# Editing a minibinder against a bacterial DOD-type homing endonuclease domain-containing protein

Target sequence: MARWDCRCSRPAGRERKRKLCLLRFLNCDFENGFELGKINAQTPQEVDLKALAYVVGLALGDGNLSNPNGRATKLRITCDTRYPNLIRRIVNALETILPTNKVSILERPDNCLDVYCHSNRLESLLGWKAHGGSKYVQRVGVPDWIKRNRAYSKNCLRGLFETDGSIYRDRGYLMSMFVTIIPSLAQDVPEMISDLGFTAHTYHIQQVPPQQDRYNIRVSKKTAQFVQFVGITKD

Starting binder: DDDDEELSEEELEELMEELKELMKEAKKIAKRALRKFIRKLIAEGYSPEETAVAARQFVNYMEDAIDEVIFMFLQ

Here is the predicted structure of the unmutated complex.
């Protein structure tokens, strides 16, 4: 935001004055930018990349790619029926990135359901194969196009934390934890958190073979702000 | 250093309330700007289909600006 300037002066109430300066900037920026916005908006995007980044995060967490019957590739995201608003967001995100494909729900036992869809574009959109083993075997990580952009990183982290993350209180402190066995993901997630201006601590938990090592990534500062900014919501 | 920006429980609660208020007010500003943008497109003769595409892209522009504002607020 190189085009804004805040002249807040007093330490007490500094954050309130910064907030007011930032809101004034947004109001002017949006209205002064209508003509530039029309020019930018006349350049259609082929795929909604924020929605795609969110789906990549969901799929890296609880997603499965398969190629049943050797036809179209199938993405399946396993969901907990306790979180109906999250399920609706997942359906909407899939419909957004694949607007001509049917998104379906299959109810399962034990308070689970699958949200699924088919498309031969799924491997290229998500960045791994429907064959050649699990995400662990394929050493799947976050695609570079996501990591190079803070908005895409934010949306991808939302998907990762809404599937493989835990938000809980420990002795009154809000905790935000992400757990993975995939070393490339264990590197990517803290890097993305850091690029958003937050801090994470990685705990490498060594295991005796054949068990896989685990990586616990805990946001170590400003945890409540991280959860709020990324928008992590299980509801 | 691992905990050089640790906040007290009271300080954290205050910051979270200010962040929530910032996000709420930013959304209000964006909503007003979107309505103005759509009205200008209609007045300039854009079709409903063209207007819908432009509106979605303008929302993306505004979301990026809001994210940067929130990022700056959290620094």
């Amino acid at each position: 935001m190189a085009r804004w300037d805040c002249r807040c002066s007093r330490p007490a109430g500094r954050e309130r004055k910064r907030k007011l300066c930032l809101l004034r900037f947004l109001n002017c920026d949006f209205e002064n930018g209508f003509e530039l916005g029309k020019i930018n908006a006349q350049t259609p995007q082929e795929v909604d990349l924020k929605a795609l980044a969110y789906v990549v995060g969901l799929a890296l967490g609880d997603g499965n790619l398969s190629n049943p019957n050797g036809r179209a590739t199938k993405l399946r995201i396993t969901c907990d029926t306790r979180y109906p608003n999250l399920i609706r967001r997942i359906v909407n995100a899939l419909e957004t990135i694949l607007p001509t494909n049917k998104v379906s729900i299959l109810e399962r036992p034990d308070n689970c359901l699958d949200v699924y869809c088919h498309s031969n574009r799924l491997e290229s959109l998500l960045g791994w194969k429907a064959h050649g083993g699990s995400k662990y075997v394929q050493r799947v990580g976050v695609p570079d196009w996501i990591k190079r952009n803070r908005a895409y990183s934010k949306n991808c982290l939302r998907g990762l934390f809404e599937t493989d993350g835990s938000i809980y209180r420990d002795r009154g402190y809000l905790m935000s934890m992400f757990v993975t066995i995939i070393p490339s993901l264990a590197q990517d997630v803290p890097e993305m958190i850091s690029d958003l201006g937050f801090t994470a601590h990685t705990y490498h938990i060594q295991q005796v073979p054949p068990q896989q090592d685990r990586y616990n990534i805990r946001v170590s500062k400003k945890t409540a702000q991280f959860v709020q900014f990324v928008g992590i919501t299980k509801d | 250093d691992d905990d050089d920006e640790e906040l007290s429980e009271e300080e954290l609660e205050e910051l979270m309330e200010e962040l929530k208020e910032l996000m709420k007010e930013a959304k209000k500003i964006a909503k007003r700007a979107l309505r103005k943008f759509i009205r200008k497109l209609i007045a300039e003769g854009y079709s409903p289909e063209e207007t819908a595409v432009a509106a979605r892209q303008f929302v993306n522009y505004m979301e990026d600006a809001i994210d940067e504002v929130i990022f700056m607020f959290l620094q």

All structures and binding effects described here are computed predictions, not experimental findings.

## Step 1: F71W

Phe71 sits in the binder's second helix. It has no reliable contacts, since the starting design cannot be placed confidently on the target.

The F71W substitution is predicted to enhance affinity and is carried forward. Trp71 rests against the target's Arg150, Leu196 and Phe229 and hydrogen-bonds to the Leu196 backbone. Its larger ring and NH donor, which phenylalanine lacks, probably help anchor the helix.

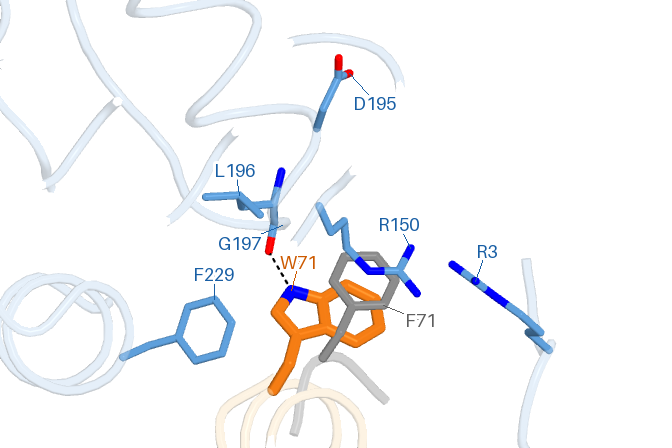
F71W near target Arg150, Leu196 and Phe229, with the old side chain gray, the new one orange and target residues blue. Here and below, any dashes link polar atoms that lie close in one sampled model; the discussion ignores those that don't recur across predictions.

## Step 2: Q75M

The binder's last residue, Gln75, hydrogen-bonds through its backbone to the target's Lys222.

In silico, Q75M should lower affinity, so it is dropped. The binding pose becomes uncertain. Methionine could make the same backbone bond, so that contact does not explain the loss; the chain end may prefer a polar side chain.

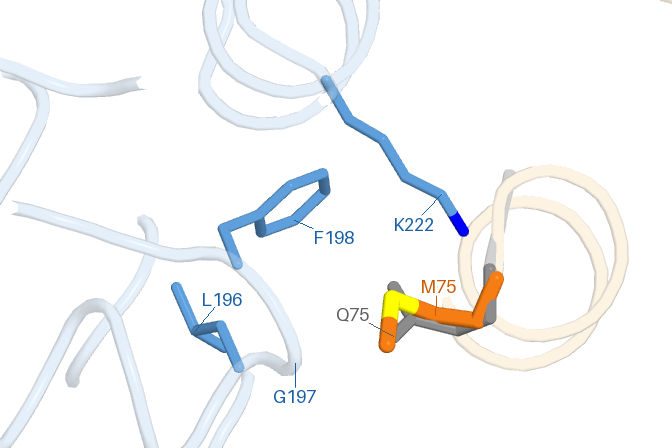
Q75M overlaid on the earlier pose, near target Leu196, Phe198 and Lys222.

## Step 3: D1G and V69A

The binder's Asp1 grazes the target's Arg218. Val69, in the second helix, lies against the target's Leu22, Phe25 and Leu26.

Incorporating both edits is expected to reduce affinity, and neither is kept. The binder shifts, Gly1 finds no stable partner, and Ala69 reaches both leucines but not Phe25. Thinner hydrophobic packing is a plausible cause, though V69A is not tested alone.

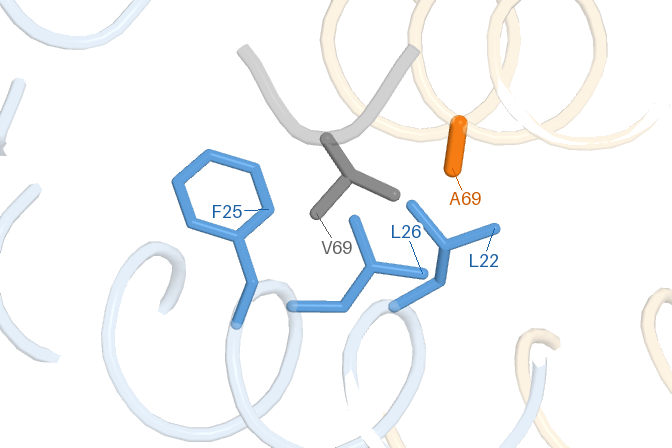
V69A beside target Leu22, Phe25 and Leu26.

## Step 4: L7Q

Leu7, in the binder's N-terminal loop, only brushes the target's Gln225.

Compared with the best design so far, L7Q produces about equivalent predicted binding and is not adopted. Gln7 makes no lasting contact, and the binder's Glu5 and Glu6 let go of the target's Lys221. This loop seems to contribute little.

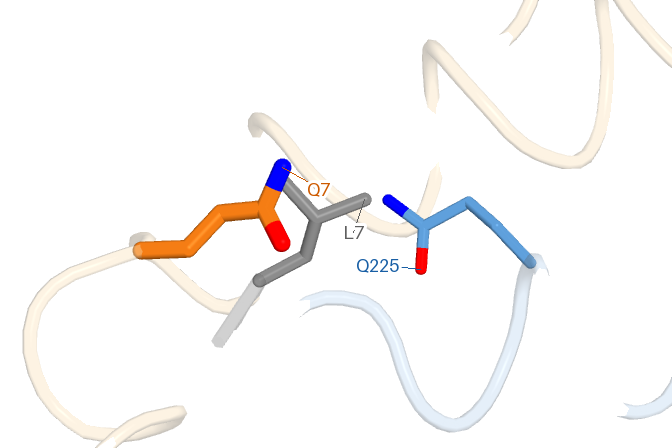
L7Q near target Gln225.

## Step 5: L22F and A65V

The binder's Leu22, in the first helix, meets the target's Lys19 and Leu23. Ala65, in the second, lightly touches the target's Leu26, Asp29 and Phe30.

The double substitution sharply reduces predicted affinity and is discarded. No reliable pose remains. Both edits add bulk where the helices approach the target, so either or both may cause crowding.

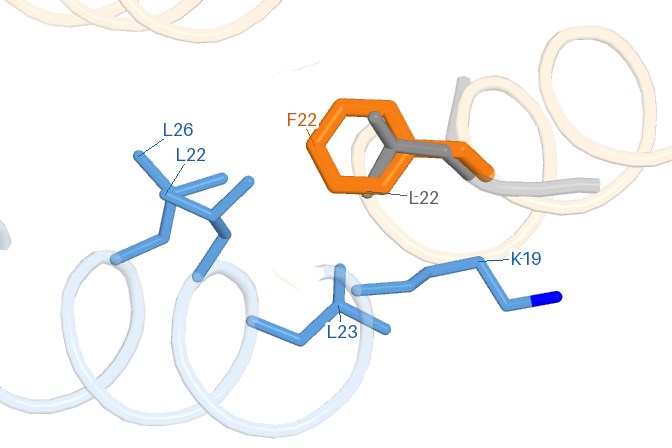
L22F overlaid on the earlier pose, among target Lys19, Leu22, Leu23 and Leu26.

## Step 6: I66D

Ile66, in the binder's second helix, nestles against the target's Leu26 and Phe30.

In silico, I66D should lower affinity greatly, and isoleucine stays. The variant has no dependable placement. Aspartate would have to shed water to sit against these nonpolar residues, which offer nothing to balance its charge, and that likely explains the loss.

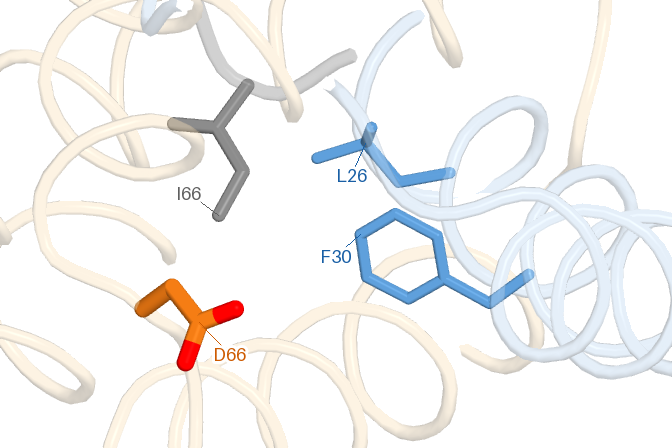
I66D overlaid on the earlier pose, beside target Leu26 and Phe30.

## Step 7: A54L and Q57S

In the binder's second helix, Ala54 skims the target's Gly37 and Ala41, while Gln57 leans on the target's Asn40.

Incorporating this pair is predicted to reduce affinity, so it is set aside. The pose is again uncertain. Leucine may be too large for the close approach to Gly37, or serine too short to reach Asn40; the effects cannot be separated.

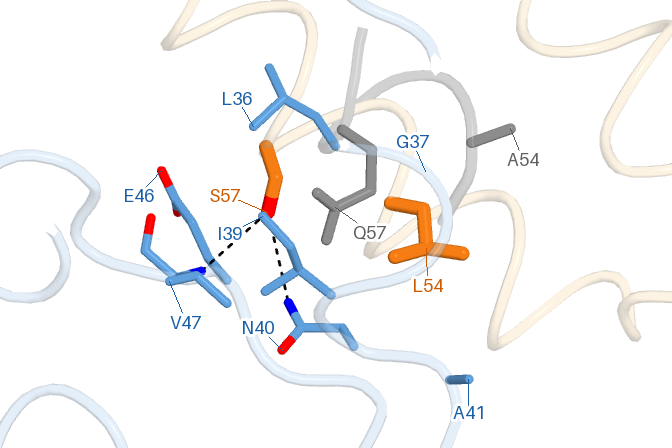
A54L and Q57S near target Gly37, Asn40 and Ala41.

## Step 8: E18R and Q75R

Glu18, in the binder's first helix, forms a salt bridge with the target's Lys19. Gln75 has its backbone bond to the target's Lys222.

Relative to the best design so far, these edits give similar modelled binding and are not kept. Arg18 loses the bridge and just reaches the target's Glu15. Arg75 keeps the backbone bond, and the binder's Leu74 gains contact with the target's Gln228. This fits a polar preference at position 75, although opposing effects could be cancelling.

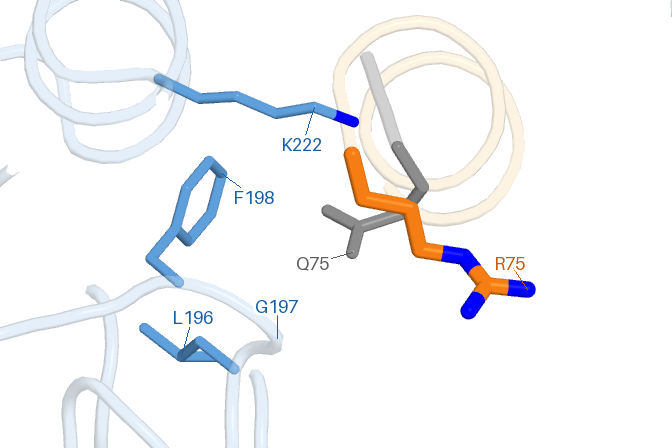
Q75R near target Leu196, Phe198 and Lys222.

## Step 9: E25Y

Glu25, in the binder's first helix, lies against the target's Leu23.

The E25Y substitution is predicted to enhance affinity greatly and joins F71W in the best design so far. Tyr25 also contacts Leu23, and an aromatic ring probably covers that leucine better than a carboxylate does. The binder shifts too: its Tyr46 and Glu50 reach the target's Ala41, its Arg56 forms a salt bridge with the target's Glu46, and its N-terminal loop releases the target's Lys221.

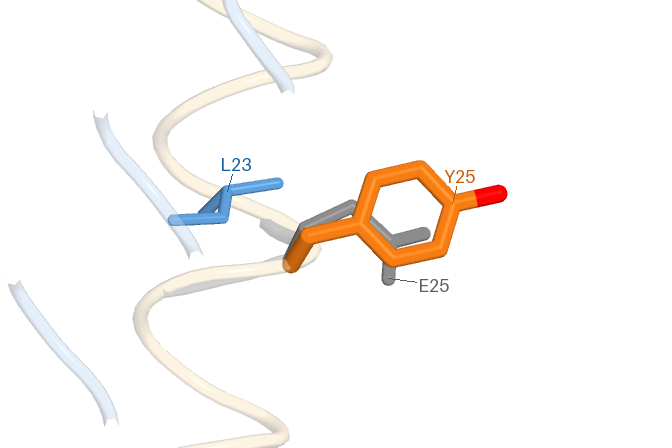
E25Y beside target Leu23, with the old binder overlaid on the new pose.

## Step 10: D67E

Asp67, in the binder's second helix, has no consistent partner on the target.

In silico, D67E should leave affinity about unchanged, and it is not retained. Glu67 also finds no partner, so lengthening the side chain while keeping its charge apparently matters little here.

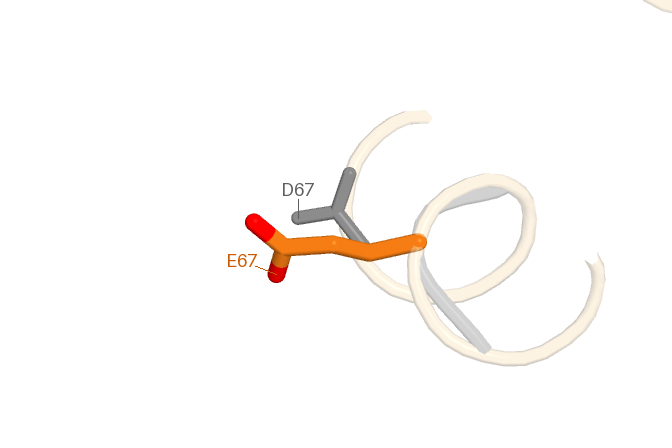
D67E, with no target residue close enough to draw.

## Step 11: Y61H

Tyr61, in the binder's second helix, hydrogen-bonds to the side chain and backbone of the target's Asp29. It also fits against the target's Gly33, Leu36, Leu49 and Tyr152.

Incorporating Y61H is expected to reduce affinity steeply, so tyrosine remains. The variant has no well-defined pose. Histidine is shorter and more polar, and probably cannot both fill this pocket and reproduce the hydrogen bonds.

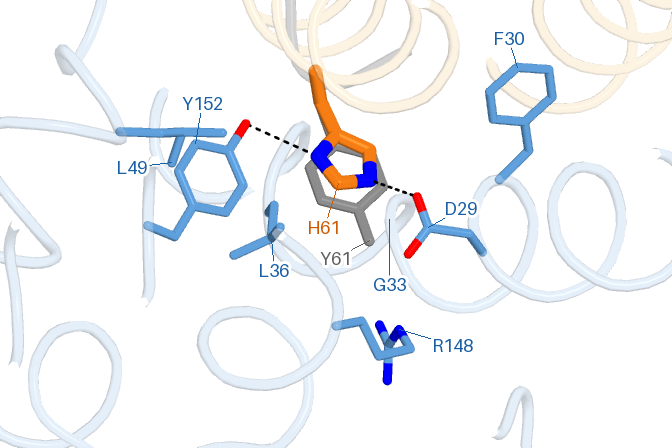
Y61H among target Asp29, Gly33, Leu36, Leu49 and Tyr152.

## Step 12: D1G

In the current pose, the binder's Asp1 makes no stable target contact.

Compared with the best design so far, D1G produces equivalent predicted binding and is left out. Gly1 is just as detached. This points toward V69A as the cause of the loss in step 3, though the surrounding design has since changed.

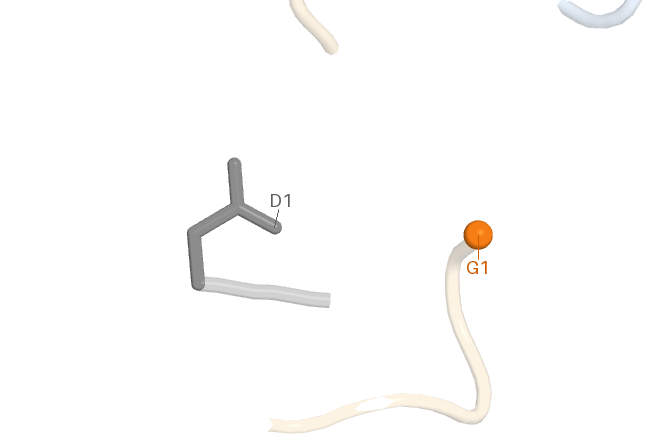
D1G, with the old binder overlaid on the new pose and no target residue close enough to draw.

## Step 13: A26S and F58E

Ala26, in the binder's first helix, grazes the target's Leu23, Leu26 and Phe30. Phe58, in the second, lies across the target's Phe30, Gly33 and Phe34.

The paired substitutions strongly reduce predicted affinity and are rejected. The binder can no longer be placed reliably. Both edits bring polar groups to a nonpolar surface. Replacing a ring with a charge seems the more disruptive, but neither is tested alone.

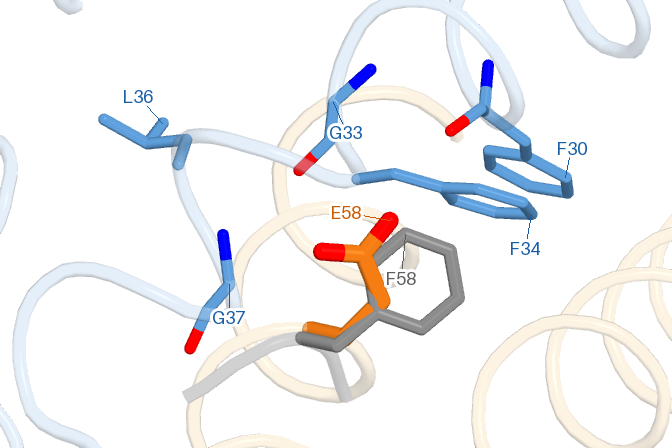
F58E overlaid on the earlier pose, near target Phe30, Gly33 and Phe34.

## Step 14: D2S and I29L

The binder's Asp2 has no regular contact with the target. Ile29, in the first helix, touches the target's Leu23, Asn27 and Phe30.

In silico, the pair should raise affinity, and both edits are carried forward. Ser2 stays unengaged and Leu29 has the same partners as isoleucine, so their contacts do not explain the gain. Leucine's greater helix propensity may help, but neither edit can be credited individually.

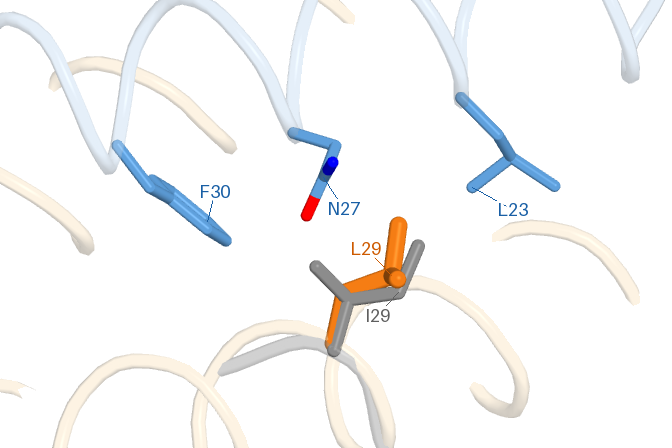
I29L beside target Leu23, Asn27 and Phe30.

## Step 15: A30L

Ala30, in the binder's first helix, sits against the target's Phe30.

Incorporating A30L is predicted to boost affinity, and it enters the best design so far. Leu30 itself makes no sustained target contact, and the first helix loses contacts with the target's Lys19, Asn27 and Phe34. In the second helix, Glu50 gains a hydrogen bond to the target's Gln42, Val53 meets the target's Ala41, and Gln57 reaches the target's Leu36. The benefit may be indirect, through the way the binder's helices sit together.

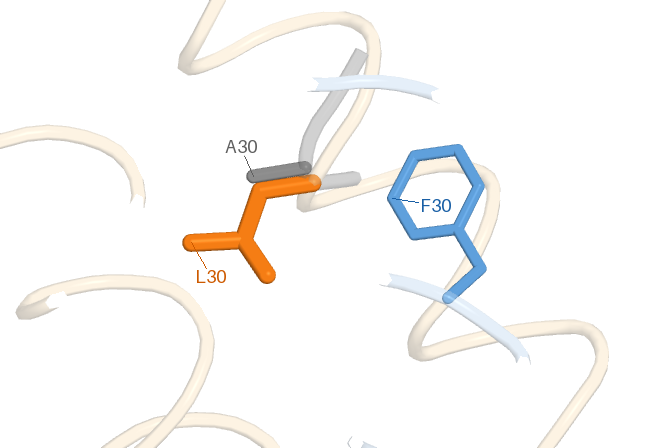
A30L near target Phe30.

## Step 16: E50Q and V53I

The binder's Glu50 touches the target's Ala41 and hydrogen-bonds to Gln42. Val53, a turn further along the second helix, contacts the target's Ala41 and Gln45.

Compared with the best design so far, the pair produces much looser predicted binding and is dropped. Gln50 keeps only Ala41, Ile53 trades Ala41 for the target's Pro44, and the binder's Gln57 loses the target's Leu36. The missing hydrogen bond, the extra bulk or both may unsettle the fit against this loop.

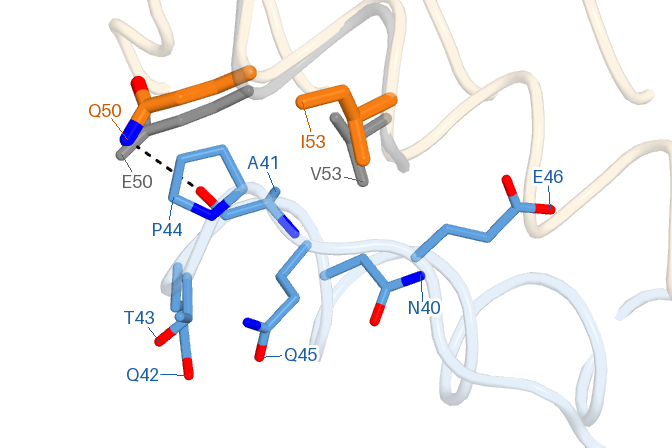
E50Q and V53I beside target Ala41, Gln42, Pro44 and Gln45.

## What the predictions favor for this target

The best design overall carries D2S, E25Y, I29L, A30L and F71W. It has a confidently modelled interface and is predicted to bind far better than the starting binder.

Final binder: DSDDEELSEEELEELMEELKELMKYAKKLLKRALRKFIRKLIAEGYSPEETAVAARQFVNYMEDAIDEVIWMFLQ

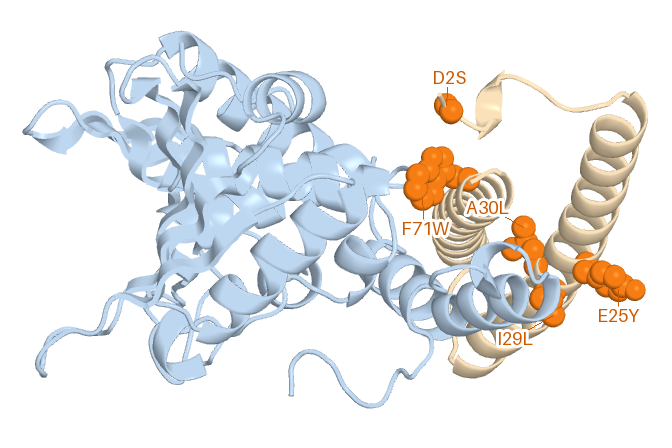
The final complex, with the target pale blue, the binder pale orange and side chains that differ from the start as orange spheres.

The predictions favor nonpolar cover for the target's helical face from Leu22 to Phe34. The binder's Leu22, Phe58, Met62, Ile66 and Val69 supply much of it, with aromatic Tyr25 over the target's Leu23. Tyrosine suits binder position 61, where it combines packing with hydrogen bonds to the target's Asp29 and Asn32. Tryptophan suits position 71, against the target's Arg150, and leucine at 30 seems to help indirectly.

Polar partners complete the modelled interface. The binder's Glu21, Glu44 and Glu68 pair with the target's Lys19, Lys38, and Arg10 and Arg150, respectively, while its Arg56 pairs with the target's Glu46. The binder's Glu50 and Gln57 hydrogen-bond to the target's Gln42 and Asn40.

The predictions argue against a charge at binder position 66, histidine at 61 and methionine at 75. On the weaker evidence of paired edits, they also discourage a charge at 58, a smaller residue at 57 or 69, and extra bulk at 22, 53, 54 or 65. The edits tried at positions 1, 7 and 67 make little predicted difference.